# Reshaping a minibinder against an anti-sigma factor antagonist

A tryptophan, with the largest ring system of any standard side chain, sits on a helix in the site explored here. It belongs to the target, an anti-sigma factor antagonist from unclassified Planctomycetota. Every structure and binding outcome below was computed, and none was measured.

Target sequence: MEIHEHPCNVEGVTLLTLDGGLDHTNTDGFAEKMENLLQQGTPRVVLDLGRLTYASSWGLAALVRLHHHYRARGGQIAFANLHSAVATLLRVTHLDRLFDLYPTVAEALAHVTPRPADEKAE

Starting binder, 68 residues: SPSEEEEEEEIERMLRKLARGFIEVAKFLLAEGASEKDIKKLLKIFLSDVGENPEKFEKILAEALAEQ

Predicted complex (target, then binder):
Amino acid sequence: MEIHEHPCNVEGVTLLTLDGGLDHTNTDGFAEKMENLLQQGTPRVVLDLGRLTYASSWGLAALVRLHHHYRARGGQIAFANLHSAVATLLRVTHLDRLFDLYPTVAEALAHVTPRPADEKAE
Amino acid sequence: SPSEEEEEEEIERMLRKLARGFIEVAKFLLAEGASEKDIKKLLKIFLSDVGENPEKFEKILAEALAEQ
Repeated sequence: MEIHEHPCNVEGVTLLTLDGGLDHTNTDGFAEKMENLLQQGTPRVVLDLGRLTYASSWGLAALVRLHHHYRARGGQIAFANLHSAVATLLRVTHLDRLFDLYPTVAEALAHVTPRPADEKAE
Repeated sequence: SPSEEEEEEEIERMLRKLARGFIEVAKFLLAEGASEKDIKKLLKIFLSDVGENPEKFEKILAEALAEQ
């Protein structure tokens, strides 16, 4: 599984794309990267999951742990653009009630960004 | 043989890690109002990932729950 960081136009938010499958061979490496981001003061992350075609139980457990850990430190993980197989997995496990899921990266970015009051004056 | 023993120890380590993961997910779901039926569904999904080791996973899970 490959993890790519992309520039985004939202200050204080990290945008990551996951490409491949999340299983027992790569879950520890993924979790370590996410923990490092949290420790570096990047408490808001958008995960683009459009190229994540598979998540095992190992992956699900890691996502739940990361969600909790981020929230405990005032952070957030938003999940965007889910591939249908992963979306179905979250739905049948009821984890879609726990996670912050958005149809698109743009919607996820808008959610994790506070709206400045002066933005409404424009 | 030592290689067979090392393989068995690795399987047990992996299953213990997965069992702790299951417990953490189940705790979050229960806190959000999930039913025992929902937890049974979650368990079936985890069991599908343990290959030829479902009975060993269930034993390890029971041991981990007793430690809670």

The binder met the target with two helices. Each variant was made from the best design so far, called the parent, and compared with it.

## Alanine in place of Val25 and Asp38

The binder's Val25, on the first helix, packed against the target's Ala61, Val64 and Leu95. Asp38, on the second, hydrogen-bonded to the target's His94. With alanine at both, predicted binding weakened. No reliable pose emerged, and either lost contact could have been responsible.

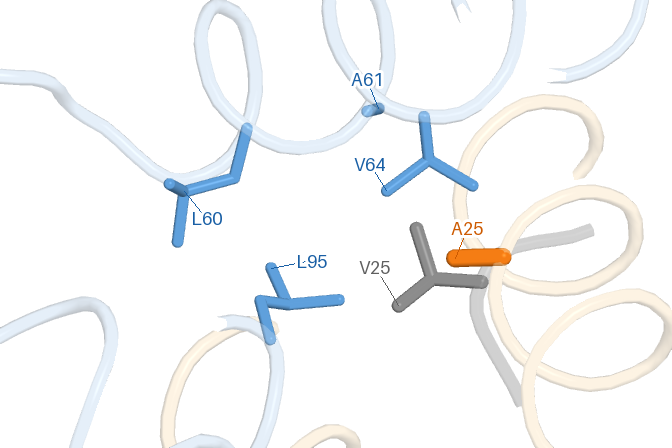
Alanine in place of Val25 near Leu60, Ala61, Val64 and Leu95, with the old side chain gray, the new one orange and target residues blue. Dashes in these pictures mark polar contacts in a single prediction; a bond that most other predictions lack is treated as absent in the text.

## Glutamate in place of Leu29

The binder's Leu29, on the first helix, rested against the target's Leu95. The glutamate variant was predicted to be a far weaker binder than the parent. Its placement was uncertain, but burying a charge against leucine would probably be costly.

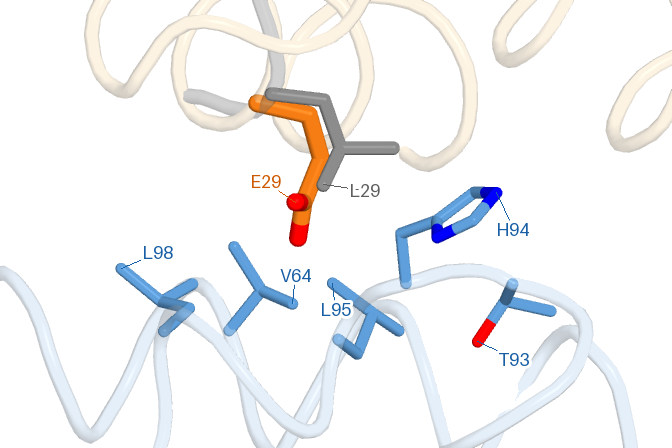
Glutamate in place of Leu29, laid onto the parent's pose near the target's Val64, Leu95 and Leu98.

## Tryptophan in place of Leu29, aspartate in place of Glu32

Leu29 touched the target's Leu95, while the binder's Glu32, further along the helix, grazed Leu98. These swaps rendered the binder far less potent in the prediction. No dependable pose resulted. Tryptophan may have been too bulky, though aspartate could have contributed.

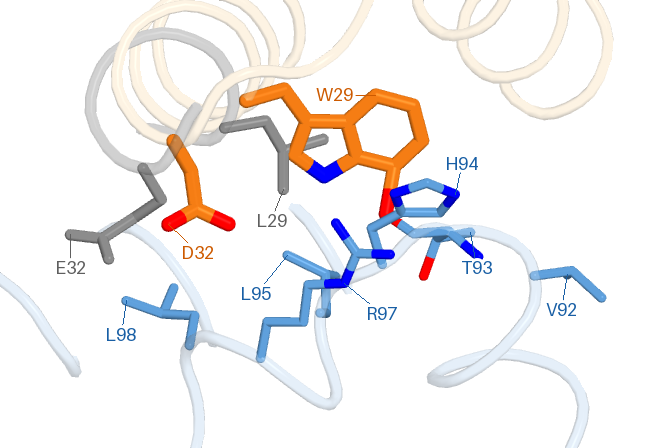
Tryptophan in place of Leu29 and aspartate in place of Glu32, near the target's Leu95 and Leu98.

## Histidine in place of Phe46

Consider the binder's Phe46, which lay against the target's Ser57 from the second helix. Histidine here badly hurt predicted binding and left the pose unresolved. A smaller, more polar ring may have packed less well, against the target or within the binder.

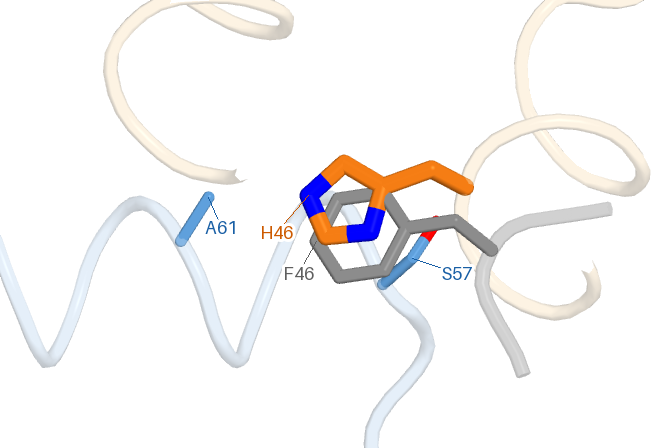
Histidine in place of Phe46, near the target's Ser57 and Ala61.

## Asparagine in place of Leu18, tyrosine in place of Leu42

The binder's first-helix Leu18 touched the target's Ser57 and Trp58, and second-helix Leu42 touched Thr93. With both swaps, computed binding weakened sharply. There was no trustworthy pose to separate the effect of added polarity at 18 from added bulk at 42.

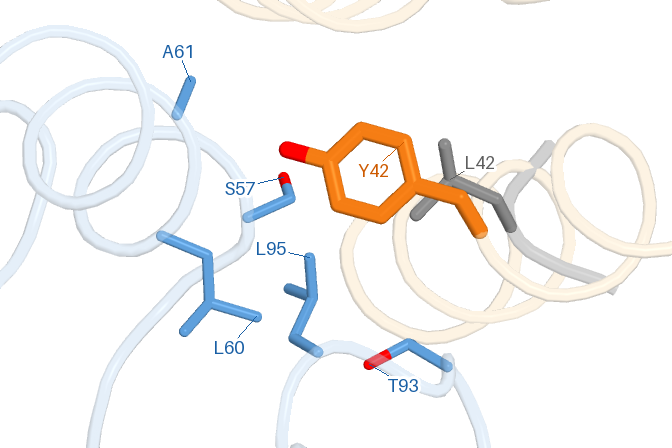
Tyrosine in place of Leu42, near the target's Leu60, Thr93 and Leu95.

## Isoleucine in place of Lys17

The binder's Lys17, on the first helix, formed a salt bridge with the target's Asp28. The isoleucine variant was predicted to bind about as well as the parent, which was retained. Isoleucine packed against the target's Trp58, perhaps offsetting the lost charge pair.

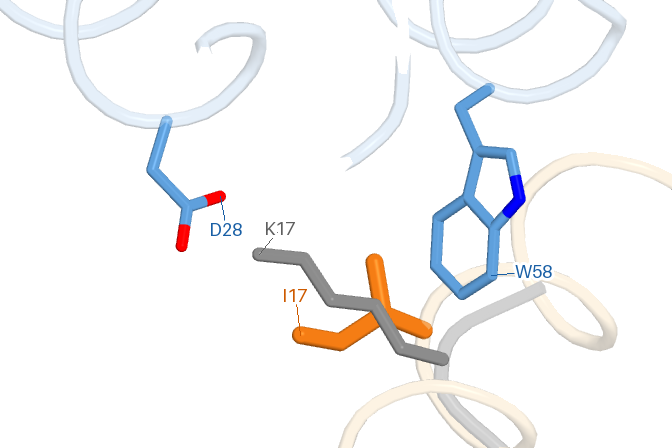
Isoleucine in place of Lys17, with the target's Asp28 and Trp58.

## Histidine in place of Phe28

The binder's first-helix Phe28 contacted the target's Val64, His68 and Leu98. Histidine made the binder less potent in the prediction, with no convincing pose. A polar ring may have suited this largely nonpolar patch poorly.

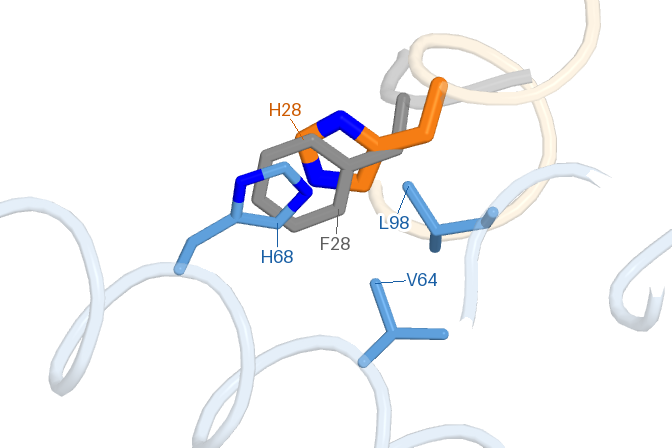
Histidine in place of Phe28, near the target's Val64, His68 and Leu98.

## Arginine in place of Glu24, methionine in place of Phe46

Take the binder's first-helix Glu24, salt-bridged to the target's Arg65, and Phe46, beside Ser57. Swapping both greatly hurt modelled binding, and no pose could be trusted. Facing arginines would tend to repel, but losing the phenyl ring may also have mattered.

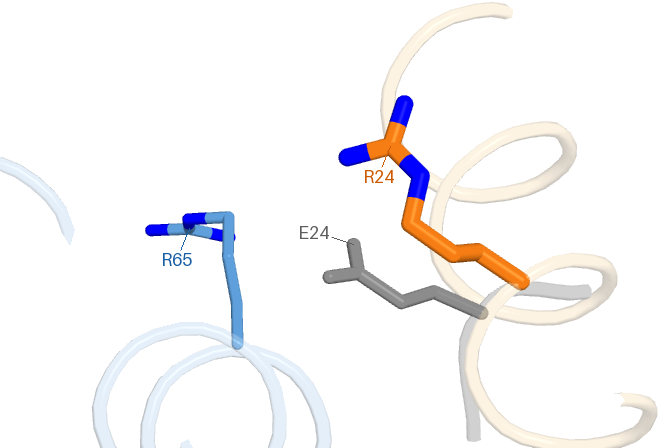
Arginine in place of Glu24, near the target's Arg65.

## Phenylalanine in place of Leu29

The parent still had Leu29 against the target's Leu95. With phenylalanine there, predicted binding fell steeply and the pose was unsettled. Since both side chains are hydrophobic, this position probably required leucine's size and shape as well.

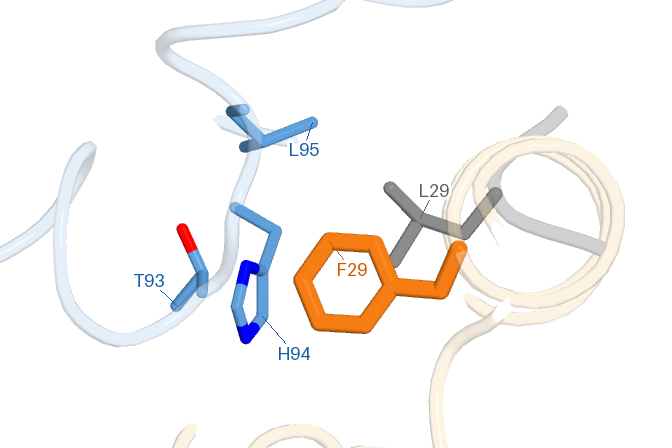
Phenylalanine in place of Leu29, near the target's Thr93, His94 and Leu95.

## Isoleucine in place of Leu42, leucine in place of Phe46

These binder residues, a helical turn apart, touched the target's Thr93 and Ser57 respectively. The variant was computed to be a much weaker binder, without a reliable pose. Both swaps preserved hydrophobicity, suggesting that shape mattered at one position or both.

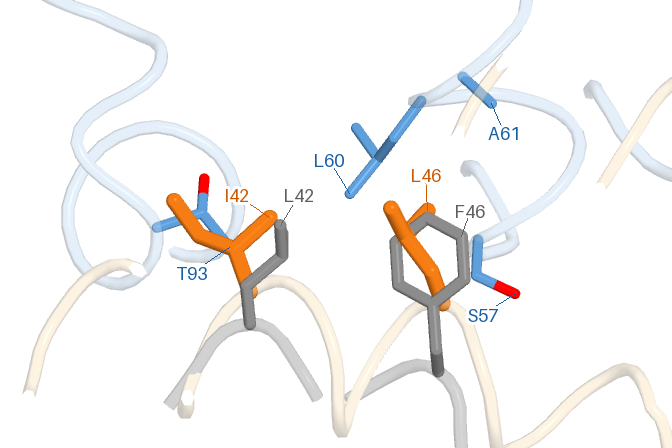
Isoleucine in place of Leu42 and leucine in place of Phe46, near the target's Ser57 and Thr93.

## Glycine in place of Leu18

The binder's Leu18 lay against the target's Ser57 and Trp58. Glycine rendered the binder far more potent in the prediction, and this variant became the parent.

Glycine only brushed Trp58, but the binder's Met14 gained a backbone hydrogen bond to that tryptophan and its Val50 packed against it. Glu24 stopped packing against the target's Arg65. Leucine's branched side chain may have crowded Trp58, keeping neighboring residues from settling around it.

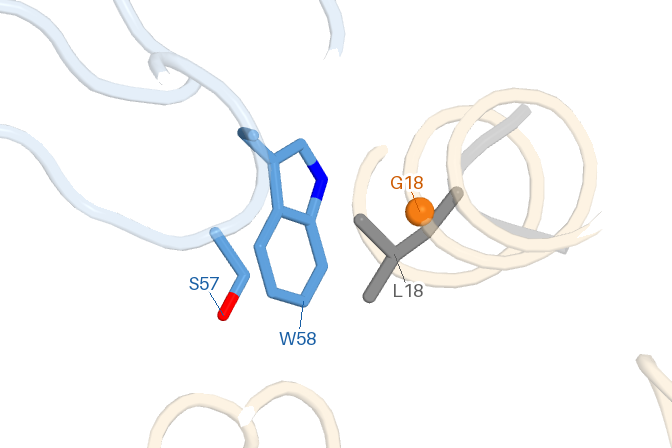
Glycine in place of Leu18, with the target's Ser57 and Trp58.

## Methionine in place of Phe28, asparagine in place of Asp38

In this parent, Phe28 touched the target's Val64, and Asp38 hydrogen-bonded to His94. The two swaps hurt predicted binding.

Methionine reached Val64 and His68, and the binder's Glu32 met Leu98. Asparagine touched Thr93 and His94 but hydrogen-bonded to the backbone of the target's Val92 instead. Losing the charge and the His94 bond may have outweighed these additions, though neither swap was isolated.

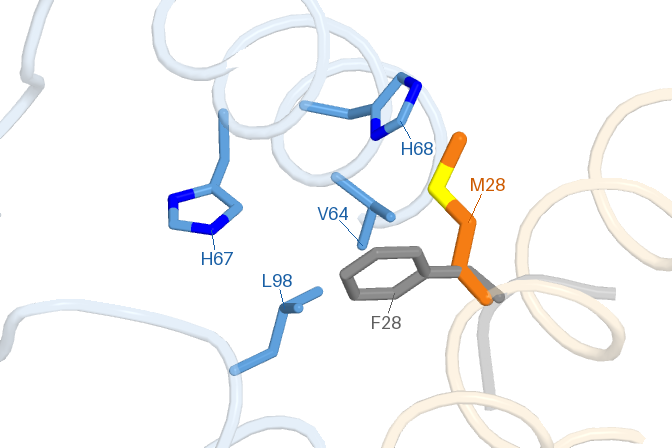
Methionine in place of Phe28, near the target's Val64, His68 and Leu98.

## Threonine in place of Leu29, histidine in place of Lys41

Leu29 packed against the target's Leu95, while the binder's second-helix Lys41 skimmed Val92. With both swaps, modelled binding weakened.

Threonine touched Leu98 rather than Leu95. Histidine packed against Val92 and hydrogen-bonded to its backbone, while the binder's Asp49 lost contact with the target's Ser56. Threonine may have been too short to replace leucine, although histidine's share was unknown.

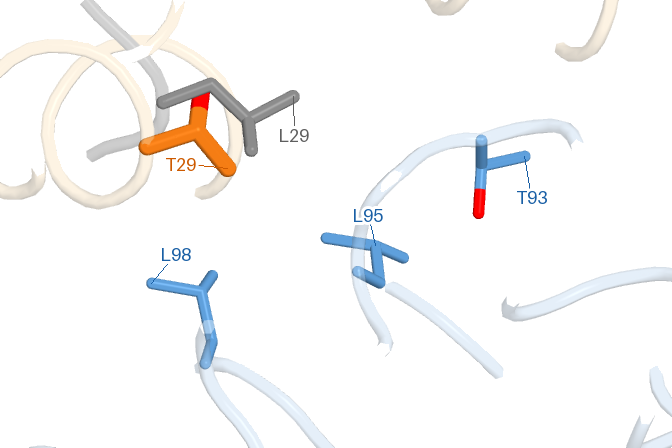
Threonine in place of Leu29, near the target's Thr93, Leu95 and Leu98.

## Asparagine in place of Gly21, alanine in place of Phe28

The binder's first-helix Gly21 scarcely reached the target's Ala61, and Phe28 touched Val64. This variant was predicted to be a stronger binder and became the parent.

Asparagine packed against Ala61 and hydrogen-bonded to the target's Arg65, while alanine only grazed Val64, His68 and Leu98. The binder's Glu24 and Glu32 gained packing against Arg65 and Leu98 respectively. Lost were the Lys17 salt bridge and the backbone hydrogen bonds from Met14 to the target's Trp58 and Ile45 to its Ser57. The new bond, the extra room or both may have helped the helix settle.

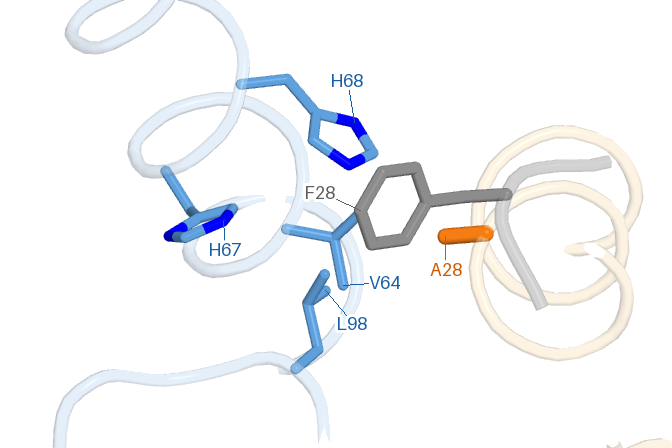
Alanine in place of Phe28, near the target's Val64, His68 and Leu98.

## Valine in place of Met14, leucine in place of Lys17

The binder's first-helix Met14 touched the target's His24 and Trp58, and Lys17 now lay against Trp58 too. The swaps left the binder less potent in the prediction. Leucine kept its contact, but valine hardly reached Trp58, suggesting that methionine's length had been useful.

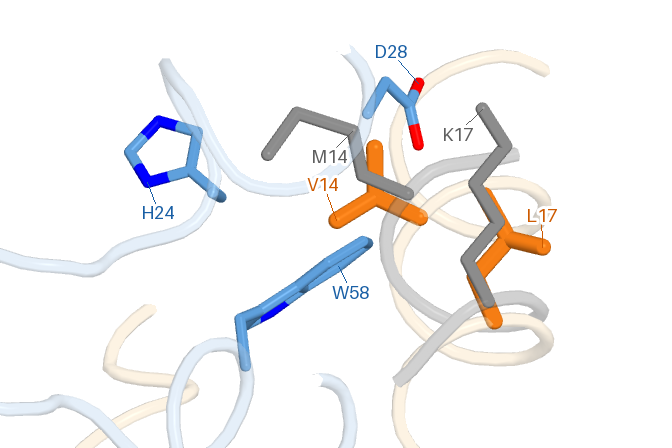
Valine in place of Met14 and leucine in place of Lys17, with the target's His24, Asp28 and Trp58.

## Leucine in place of Lys41

Consider the binder's Lys41, which only brushed the target's Val92. Leucine left predicted binding essentially unchanged and was not kept. It did pack against Val92, so that contact apparently offered little net benefit.

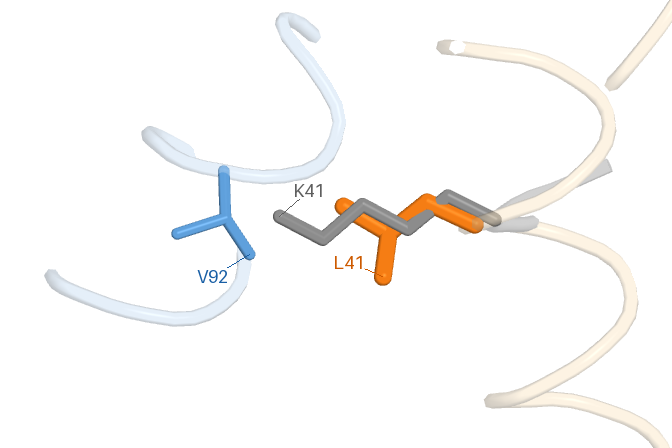
Leucine in place of Lys41, beside the target's Val92.

## Methionine in place of Gly18, threonine in place of Lys41

The binder's Gly18 and Lys41 made glancing contact with the target's Trp58 and Val92 respectively. With both swaps, predicted binding improved, and the variant became the parent.

Methionine packed against Trp58, threonine still only skimmed Val92, and the binder's Asp38 gained a salt bridge to the target's Arg97. Unbranched, flexible methionine may have fitted where leucine had crowded, while removing lysine may have freed Asp38. Neither swap could be credited alone.

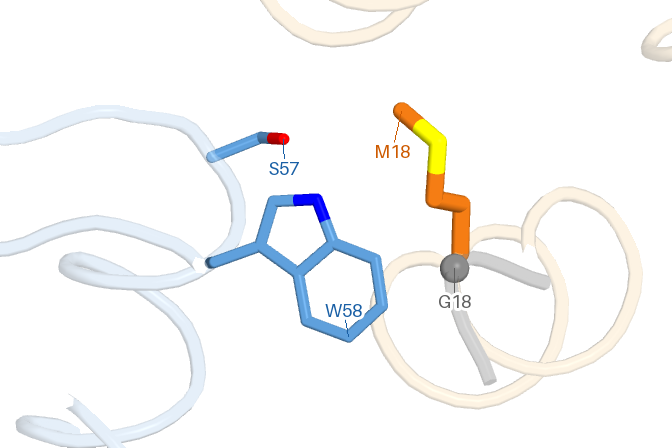
Methionine in place of Gly18, with the target's Ser57 and Trp58.

## Aspartate in place of Glu24, valine in place of Ile45

Glu24 packed against and salt-bridged to the target's Arg65, and the binder's second-helix Ile45 touched Leu89. The variant was computed to be roughly equivalent to the parent and was not adopted. The salt bridge and the Leu89 contact survived, and the binder's Leu42 regained contact with Thr93. Keeping the same chemistry probably made the shortening tolerable.

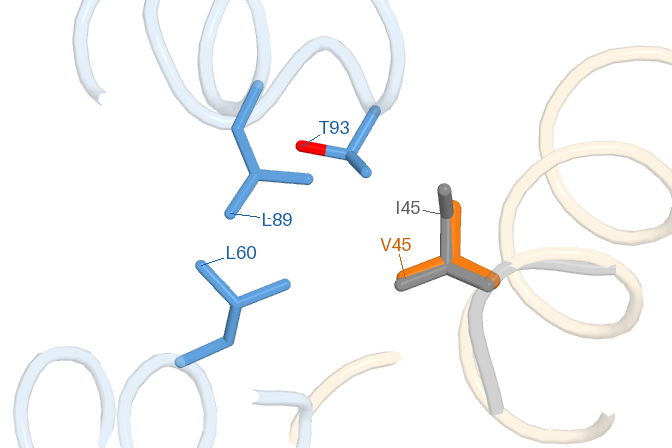
Valine in place of Ile45, near the target's Leu60, Leu89 and Thr93.

## Phenylalanine in place of Met18, proline in place of Asp38

The binder's Met18 packed against the target's Trp58, while Asp38 hydrogen-bonded to His94 and salt-bridged to Arg97. These swaps made the binder far less potent in the prediction.

Phenylalanine still touched Trp58, proline touched Thr93 and His94, and the binder's Thr41 met Val92. Both of aspartate's polar links were gone. That loss, proline's strain on the helix or crowding by phenylalanine could each have contributed.

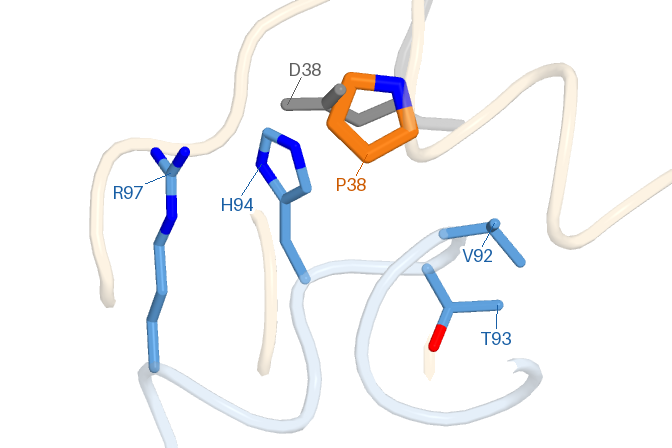
Proline in place of Asp38, near the target's Thr93, His94 and Arg97.

## What this target wants from a binder

The best design carried Met18, Asn21, Ala28 and Thr41. It was predicted to bind far better than the starting binder, and its modelled interface was confident.

Final sequence: SPSEEEEEEEIERMLRKMARNFIEVAKALLAEGASEKDIKTLLKIFLSDVGENPEKFEKILAEALAEQ

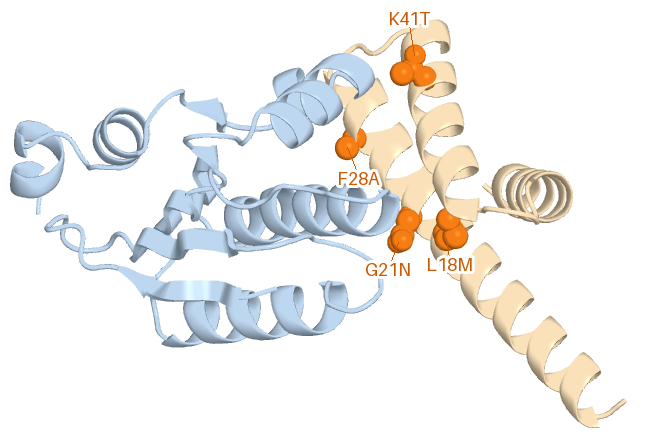
The final complex, with the target pale blue, the binder pale orange and side chains differing from the start as orange spheres.

The predictions favored long, flexible side chains around the target's Trp58, supplied by the binder's Met14, Lys17 and Met18. At position 18, even glycine was preferable to leucine. They also favored the binder's Val25 and Leu29 against the hydrophobic patch around the target's Leu95, and Phe46 beside Ser57. Position 28 needed no ring, at least alongside Asn21.

Around this packing, the favored design placed Asn21 and an acidic residue 24 against the target's Arg65, and Asp38 against His94 and Arg97. The binder's Ile45 covered the target's Leu89, and its Asp49 hydrogen-bonded to Ser57, though Asp49 was never varied. Position 41 tolerated several side chains.

The predictions argued against charge or aromatic bulk at 29 and histidine at 28 or 46. Less directly, because the swaps were paired, they disfavored shortening Met14 or Val25, replacing Leu42, reversing the charge at 24 and removing it at 38.